# Fitting a nanobody to a pectinesterase inhibitor domain

A surface that mixes nonpolar and charged side chains poses a chemical problem: a binder must cover the greasy part without leaving nearby charges stripped of water and unpaired. The target here, a pectinesterase inhibitor domain-containing protein from Cajanus cajan, presented such a site, with leucine, valine and alanine lying among largely acidic neighbors on its helices. The binder was a 116-residue nanobody. All structures and outcomes were computed, and none was measured.

Target sequence: MKCVLSSKNSTKADGVGIATIIVDCIKDKANILALNTTNLASTTHGKLKPFYQTCAKDYDYIAKKELILTKKALHKHEYDNAESCMVKALTIHVACRAPVEYYCDEVPSGVIDDMNTYEELCEAASTVITKL

Starting nanobody: QVQLQESGGGLVQAGGSLRLSCVASGRLGIKKFTVWFRQAPGKERKFVAAIRRRNTEYAESVKGRFTISRDNAKNTVHLQMNSLKPEDTAVYYCHSGKWKGTEGYWGKGTQVTVSS

Predicted complex (target, then binder):
Amino acid sequence: MKCVLSSKNSTKADGVGIATIIVDCIKDKANILALNTTNLASTTHGKLKPFYQTCAKDYDYIAKKELILTKKALHKHEYDNAESCMVKALTIHVACRAPVEYYCDEVPSGVIDDMNTYEELCEAASTVITKL
Amino acid sequence: QVQLQESGGGLVQAGGSLRLSCVASGRLGIKKFTVWFRQAPGKERKFVAAIRRRNTEYAESVKGRFTISRDNAKNTVHLQMNSLKPEDTAVYYCHSGKWKGTEGYWGKGTQVTVSS
């Protein structure tokens, strides 16, 4: 988890601070995924094009809406609400990630790697939040 | 190995109800995160409902009509489907993941047909 380890505040953070750092890392990954699926949508034809278009919209929504709500809830000490927002961010991602198997090897491995990292970060954030 | 089996599909008239079950072989088969998808003929698989621990999420088209739940003792996830409409006609699949993308498991699907 290089993003988490590179945070300047990671060694001094409390539980809310640790959760916030992880959520920021998830947001960075969601922005990367939104950008890369947008680029793929512009250069791809056939059934993969609408798939990439949908995923780009979903990852952008995650970054700009659900993860912002998660951080807001964390800072208000509304931890059940924060967990709910985090689960929604994960569910939207799975709606994109799970169908990848229908496209066999056509989705670039770098995108799949970013999707897997996103998922790992979401699980880490959820684990921290549920202990608050 | 983990195997998922969906059941409870069938033919029902509009307005009716069905209860789908997703059963995993072995205690570790139903994971913390289980998702129902559905696939109408010629369409892509679409998200229906998800459950993780105590949190549930629904597609807007089924919200208020469908309820997802988990029975850990029976290693089973259920989808209660009420007020069924012809547009709910599809093969329903459960997916339960090990958290790393391609390591998820799909069931074989169960057909739901809603006649008008």
């Amino acid at each position: 988890m290089k993003c988490v380890l590179s945070s300047k505040n990671s060694t001094k953070a409390d539980g809310v601070g640790i959760a916030t750092i992880i959520v920021d890392c998830i947001k960075d990954k969601a922005n990367i995924l939104a950008l890369n699926t947008t680029n793929l949508a512009s250069t791809t034809h056939g059934k993969l094009k609408p798939f990439y278009q949908t995923c780009a919209k979903d990852y952008d929504y995650i970054a700009k809406k659900e993860l912002i709500l998660t951080k807001k809830a964390l800072h208000k000490h509304e931890y059940d609400n924060a967990e709910s927002c985090m689960v929604k961010a994960l569910t939207i991602h799975v709606a994109c990630r799970a169908p990848v198997e229908y496209y066999c090897d056509e989705v670039p491995s770098g995108v799949i790697d970013d999707m897997n990292t996103y998922e790992e970060l979401c699980e880490a954030a959820s684990t921290v939040i549920t202990k608050l | 190995q983990v195997q998922l089996q969906e059941s409870g599909g069938g033919l029902v008239q509009a307005g009716g109800s069905l209860r789908l079950s997703c059963v995993a072989s072995g205690r570790l088969g139903i994971k913390k995160f289980t998702v129902w998808f559905r696939q109408a003929p010629g369409k892509e698989r679409k998200f229906v409902a998800a459950i993780r621990r105590r949190n549930t999420e629904y597609a807007e088209s089924v919200k208020g009509r469908f309820t997802i739940s988990r029975d850990n003792a029976k290693n089973t996830v259920h989808l209660q489907m009420n007020s069924l409409k012809p547009e709910d006609t599809a093969v329903y699949y459960c997916h339960s993941g090990k958290w790393k993308g391609t390591e998820g498991y799909w069931g074989k699907g169960t057909q739901v047909t809603v006649s008008s």

Numbering is sequential along each chain and follows no antibody scheme. In the starting model, the binder's Phe33 (CDR1) and framework Phe37 and Phe47 covered the target's central patch, from Leu90 to Ala98. In CDR2, Arg52 and Arg53 formed salt bridges with target Glu83, and Arg52 also with Glu123. Each trial mutated the best design so far, called the working design, and was compared with it.

## Trial 1: Arg52Asp

With Arg52Asp, predicted binding went down. The arginine had paired with target Glu83 and Glu123, rested against Val87 and hydrogen-bonded to Ser126. The mutant could not be placed reliably, but a short, negative side chain would plausibly be repelled by those glutamates. Arg52 was retained.

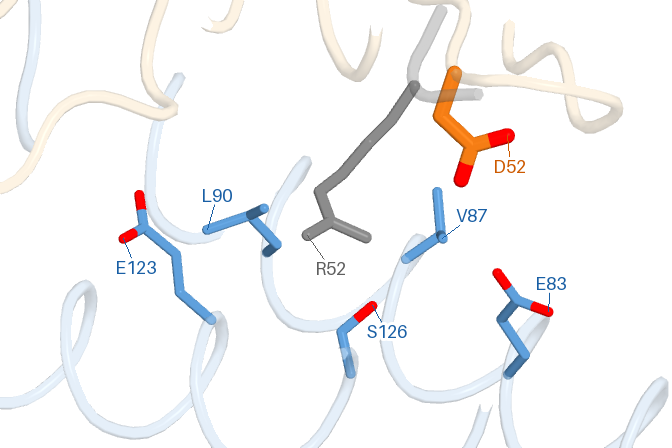
Arg52Asp near target Glu83, Val87, Glu123 and Ser126, with the old side chain gray, the new one orange and target residues blue. The close-ups each come from a single predicted structure, whose polar contacts are dashed; a bond that most other predictions lack is treated as absent in the text.

## Trial 2: Gly101Lys

Introduced into CDR3, Gly101Lys greatly boosted predicted binding. The glycine had only grazed target Arg97, Asn116 and Glu119, and the lysine found no lasting partner, so its own contacts did not explain the gain. The effect may have been indirect: the binder's Phe37 and Trp99 now met target Val94, and the Trp99 backbone hydrogen-bonded to Arg97. This variant became the working design.

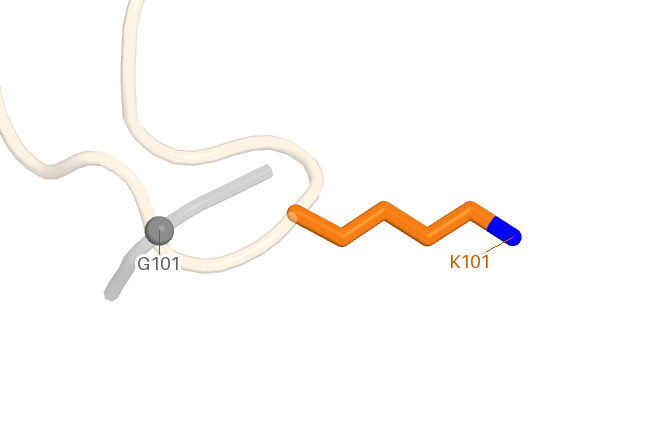
Gly101Lys, with the old binder overlaid on the new pose and no target residue near enough to draw.

## Trial 3: Lys100Arg

The Lys100Arg variant's engagement with the target was predicted to intensify. Both side chains at this CDR3 position formed a salt bridge with target Glu120, although arginine's broad guanidinium group may have suited the carboxylate better. Meanwhile, target Glu83 exchanged the binder's Arg52 for Arg53 as its partner. The mutation was carried forward.

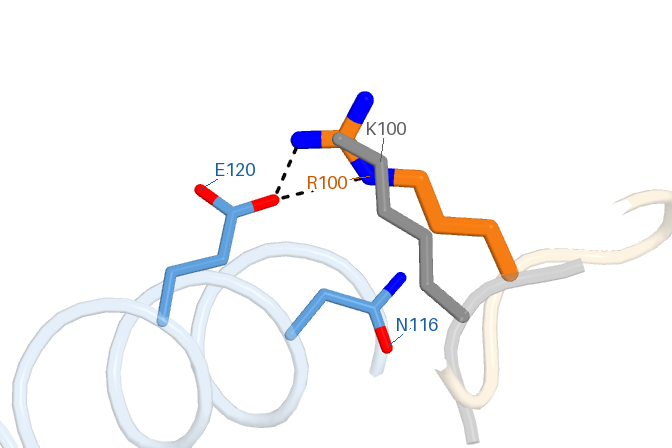
Lys100Arg beside target Asn116 and Glu120.

## Trial 4: Trp99Pro

With Trp99Pro, predicted binding fell steeply. Proline in CDR3 still touched target Val94, Arg97, Ala98 and Glu119, but the backbone hydrogen bond to Arg97 disappeared. Proline offers much less surface than tryptophan and constrains the backbone, either of which could have mattered. Trp99 stayed.

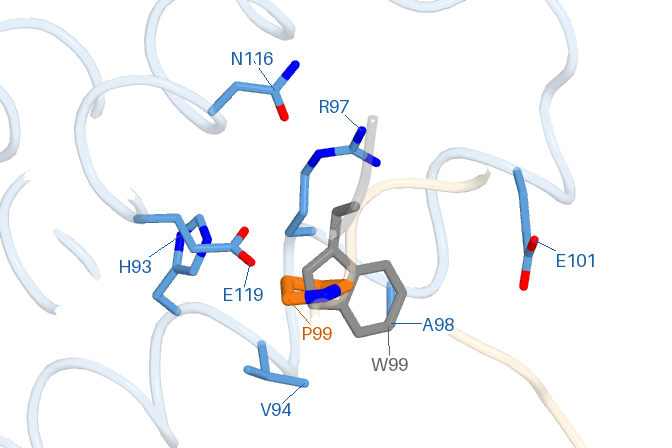
Trp99Pro among target Val94, Arg97, Ala98 and Glu119.

## Trial 5: Arg52Gln

Swapped into the working design, Arg52Gln left predicted binding about the same. Glutamine gave up the salt bridge to target Glu123 and the hydrogen bond to Thr127, but kept contact with Val87 and hydrogen-bonded to Ser126. A fairly long polar side chain apparently sufficed without a charge. The working design kept arginine.

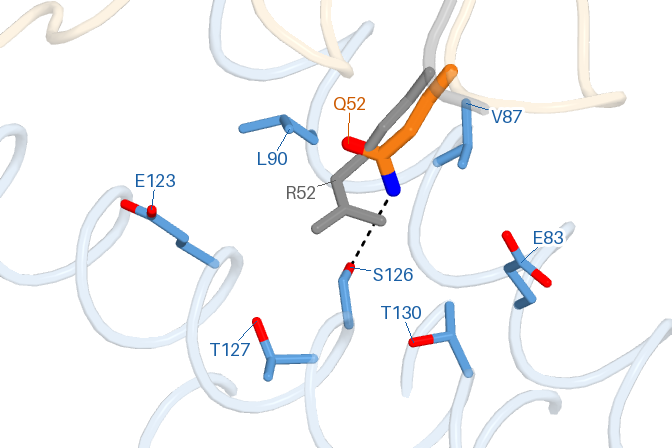
Arg52Gln near target Val87, Glu123, Ser126 and Thr127.

## Trial 6: Lys101Thr

The Lys101Thr variant's predicted engagement faded sharply. Unlike lysine, threonine touched target Arg97 and Ala98 and hydrogen-bonded to Glu119. However, the nanobody repositioned, separating its Val35 from target Val94 and its Glu44 from Tyr102 and Tyr103. The local gains may have come at the expense of the wider fit, and Lys101 was kept.

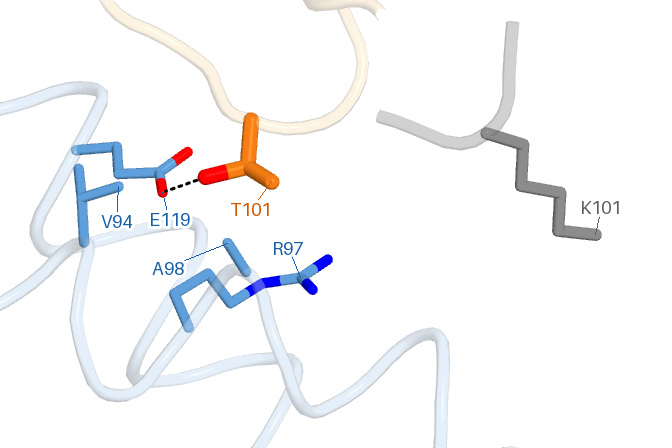
Lys101Thr near target Val94, Arg97, Ala98 and Glu119, with the old binder overlaid on the new pose.

## Trial 7: Asn55Asp

With Asn55Asp in CDR2, predicted binding dropped heavily. Asparagine had hydrogen-bonded to target Glu83 and lain against Ser84 and Val87, whereas aspartate only skimmed the helix in an altered pose. Exchanging a hydrogen-bond donor for a negative charge beside a glutamate was the likely cause. The mutation was discarded.

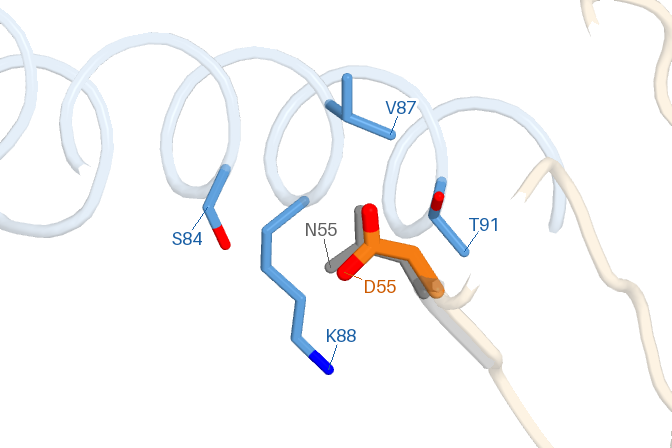
Asn55Asp near target Ser84, Val87, Lys88 and Thr91, with the old binder overlaid on the new pose.

## Trial 8: Phe33Tyr

Placed in the working design, Phe33Tyr severely impaired predicted binding. Phenylalanine had contacted target Leu90 and Val94; tyrosine kept only Val94, and the binder moved. The added hydroxyl may have been too bulky or too polar for this patch. Phe33 was retained.

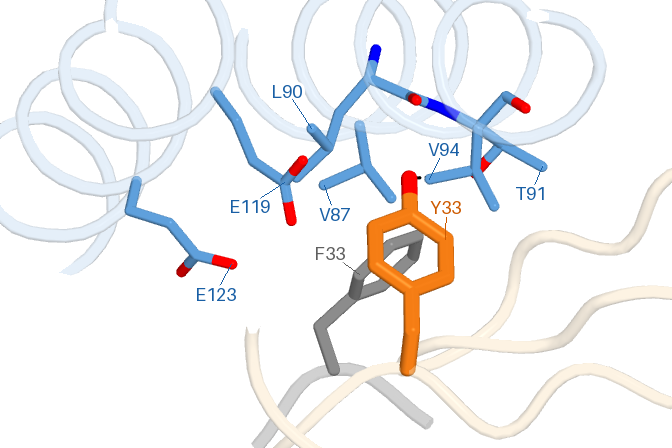
Phe33Tyr facing target Leu90, Thr91 and Val94.

## Trial 9: Arg52Thr

The Arg52Thr variant's engagement was predicted to weaken greatly. Threonine preserved contact with target Val87 but lost Glu123, Ser126 and Thr127. Since neutral glutamine had been tolerated, insufficient reach seemed a better explanation than lost charge. The working design was unchanged.

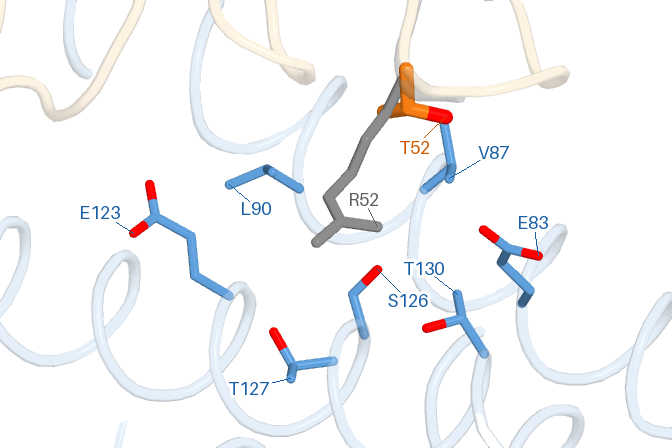
Arg52Thr near target Val87, Glu123, Ser126 and Thr127.

## Trial 10: Val35Ile

With Val35Ile in CDR1, predicted binding declined steeply. Both residues touched target Val94, so the local contact did not account for the loss. The extra carbon may have crowded a close fit, as the binder's Phe47 lost target Ala95 and its Glu44 lost Tyr103. Val35 stayed.

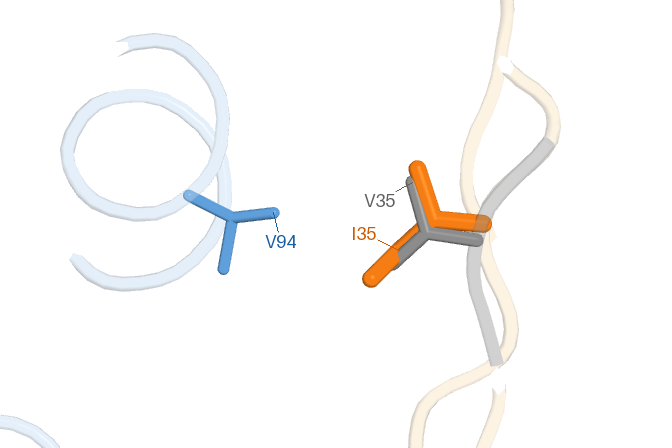
Val35Ile against target Val94.

## Trial 11: Arg52Asn and Arg53Pro

Introduced together, Arg52Asn and Arg53Pro greatly impaired predicted binding. The salt bridges to target Glu123 and Glu83 vanished and the nanobody reoriented, leaving asparagine brushing Val87 and Thr91 and proline without a stable partner. Shorter side chains and a constrained CDR2 could both have contributed, but their effects were not separated. Neither mutation was kept.

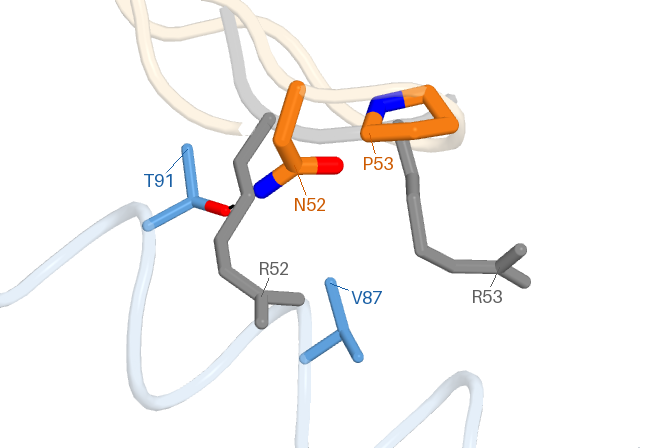
Arg52Asn and Arg53Pro with target Val87 and Thr91, the old binder overlaid on the new pose.

## Trial 12: Lys32Arg and Phe33Leu

The variant with Lys32Arg and Phe33Leu in CDR1 was predicted to engage the target more strongly. Lysine had merely grazed target Thr127, whereas arginine formed salt bridges with Glu119 and Glu120, the latter no longer paired with the binder's Arg100. Leucine kept target Leu90 and Val94, added Thr91, and hydrogen-bonded through its backbone to Glu123. Charge pairing and nonpolar fit may both have helped, but neither mutation was tested alone. Both entered the working design.

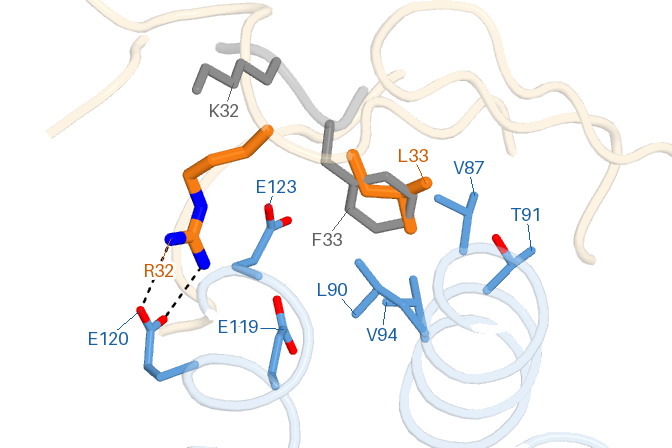
Lys32Arg and Phe33Leu among target Leu90, Thr91, Val94, Glu119, Glu120 and Glu123.

## Trial 13: Gly97Leu

With Gly97Leu in CDR3, predicted binding went down sharply. Glycine had scarcely met target Glu119, while leucine pressed against both it and Val94. The binder shifted, breaking the links from its Arg32 to target Glu120 and from its Leu33 backbone to Glu123. There was probably little room for a side chain, and Gly97 was retained.

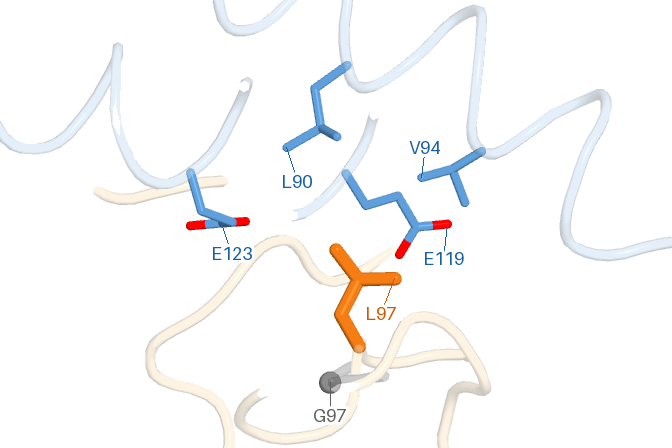
Gly97Leu near target Leu90, Val94, Glu119 and Glu123.

## Trial 14: Arg52Leu and Trp99Pro

Swapped in together, Arg52Leu and Trp99Pro impaired predicted binding. Leucine kept target Val87 but could not replace arginine's polar bonds to Glu123 and Thr127. In the altered pose, proline held none of tryptophan's contacts, including those with target Val94 and Glu119. Trp99Pro alone had been costly in an earlier background, so leucine's share was uncertain. Both were discarded.

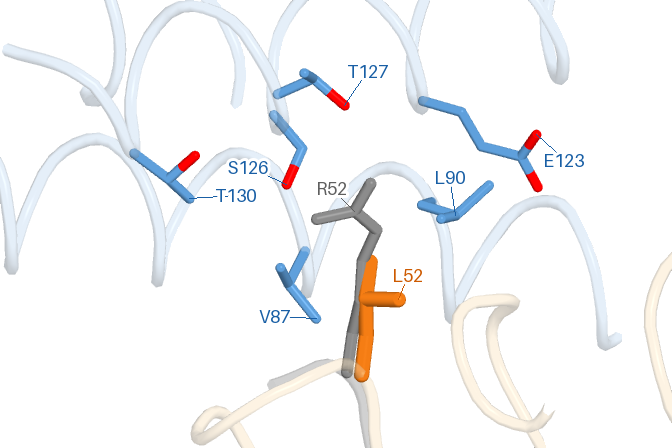
Arg52Leu near target Val87, Glu123, Ser126 and Thr127.

## Trial 15: Arg54Tyr and Gly97Ser

The variant with Arg54Tyr and Gly97Ser lost much of its predicted engagement. In CDR2, tyrosine forfeited arginine's salt bridge to target Asp80 and found no replacement. Serine only brushed target Val94 and Glu119, yet the binder moved and lost the same Arg32 and Leu33 links as with Gly97Leu. That resemblance suggested, without establishing, a role for position 97. The working design stood.

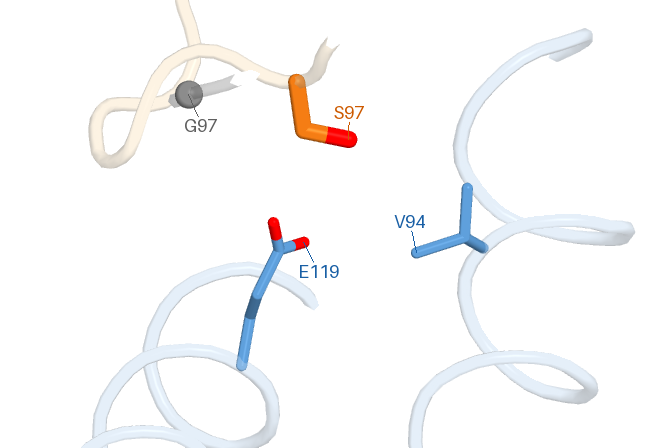
Gly97Ser beside target Val94 and Glu119.

## Trial 16: Arg32Tyr and Asn55Lys

With Arg32Tyr and Asn55Lys, predicted binding fell markedly. Lysine gained a salt bridge to target Asp80 and a hydrogen bond to Ser84. Tyrosine still touched target Glu123 but could not maintain the salt bridges to Glu119 and Glu120. That loss may have outweighed the gains, though neither mutation was isolated. Neither was adopted.

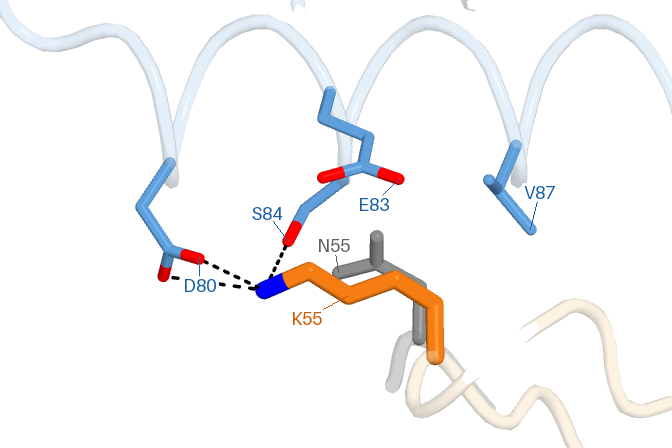
Asn55Lys near target Asp80, Glu83, Ser84 and Val87.

## The resulting design

The best design came from trial 12 and carried Lys32Arg, Phe33Leu, Lys100Arg and Gly101Lys. It was predicted to bind far better than the starting nanobody, with a confidently modelled interface.

Final sequence: QVQLQESGGGLVQAGGSLRLSCVASGRLGIKRLTVWFRQAPGKERKFVAAIRRRNTEYAESVKGRFTISRDNAKNTVHLQMNSLKPEDTAVYYCHSGKWRKTEGYWGKGTQVTVSS

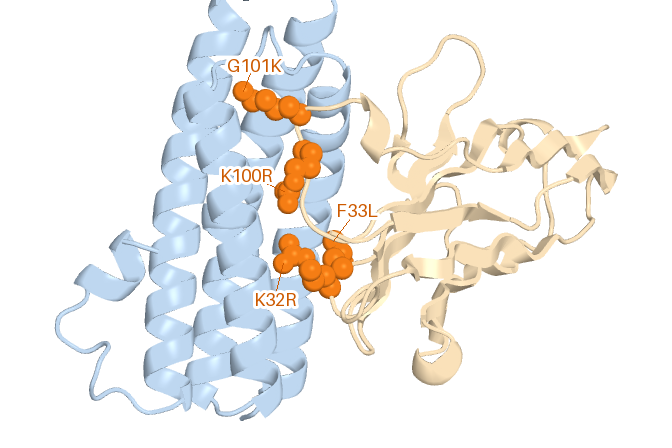
The final complex, with the target pale blue, the binder pale orange and side chains that differ from the start as orange spheres.

## What this target wants from a binder

The predictions favored a closely fitted nonpolar center. The binder's Leu33, Val35, Phe37, Phe47 and Trp99 covered target Leu90, Thr91, Val94, Ala95 and Ala98, with framework Gln39, Glu44 and Arg45 meeting target Tyr102 alongside.

Around that center, they favored long, basic side chains facing acids: binder Arg32 toward target Glu119 and Glu120, Arg52 toward Glu123, Arg53 toward Glu83 and Arg54 toward Asp80. Position 52 appeared to need reach and hydrogen bonding more than charge, and Asn55 suited the surface around target Glu83. In CDR3, Arg100 and Lys101 were preferred, although neither had a persistent target contact in the final model.

The predictions disfavored aspartate at binder positions 52 and 55, short side chains at 52, proline at 99, threonine at 101, and added bulk at 33, 35 and 97. New contacts were a poor guide on their own, since several mutations gained them while the established interface loosened.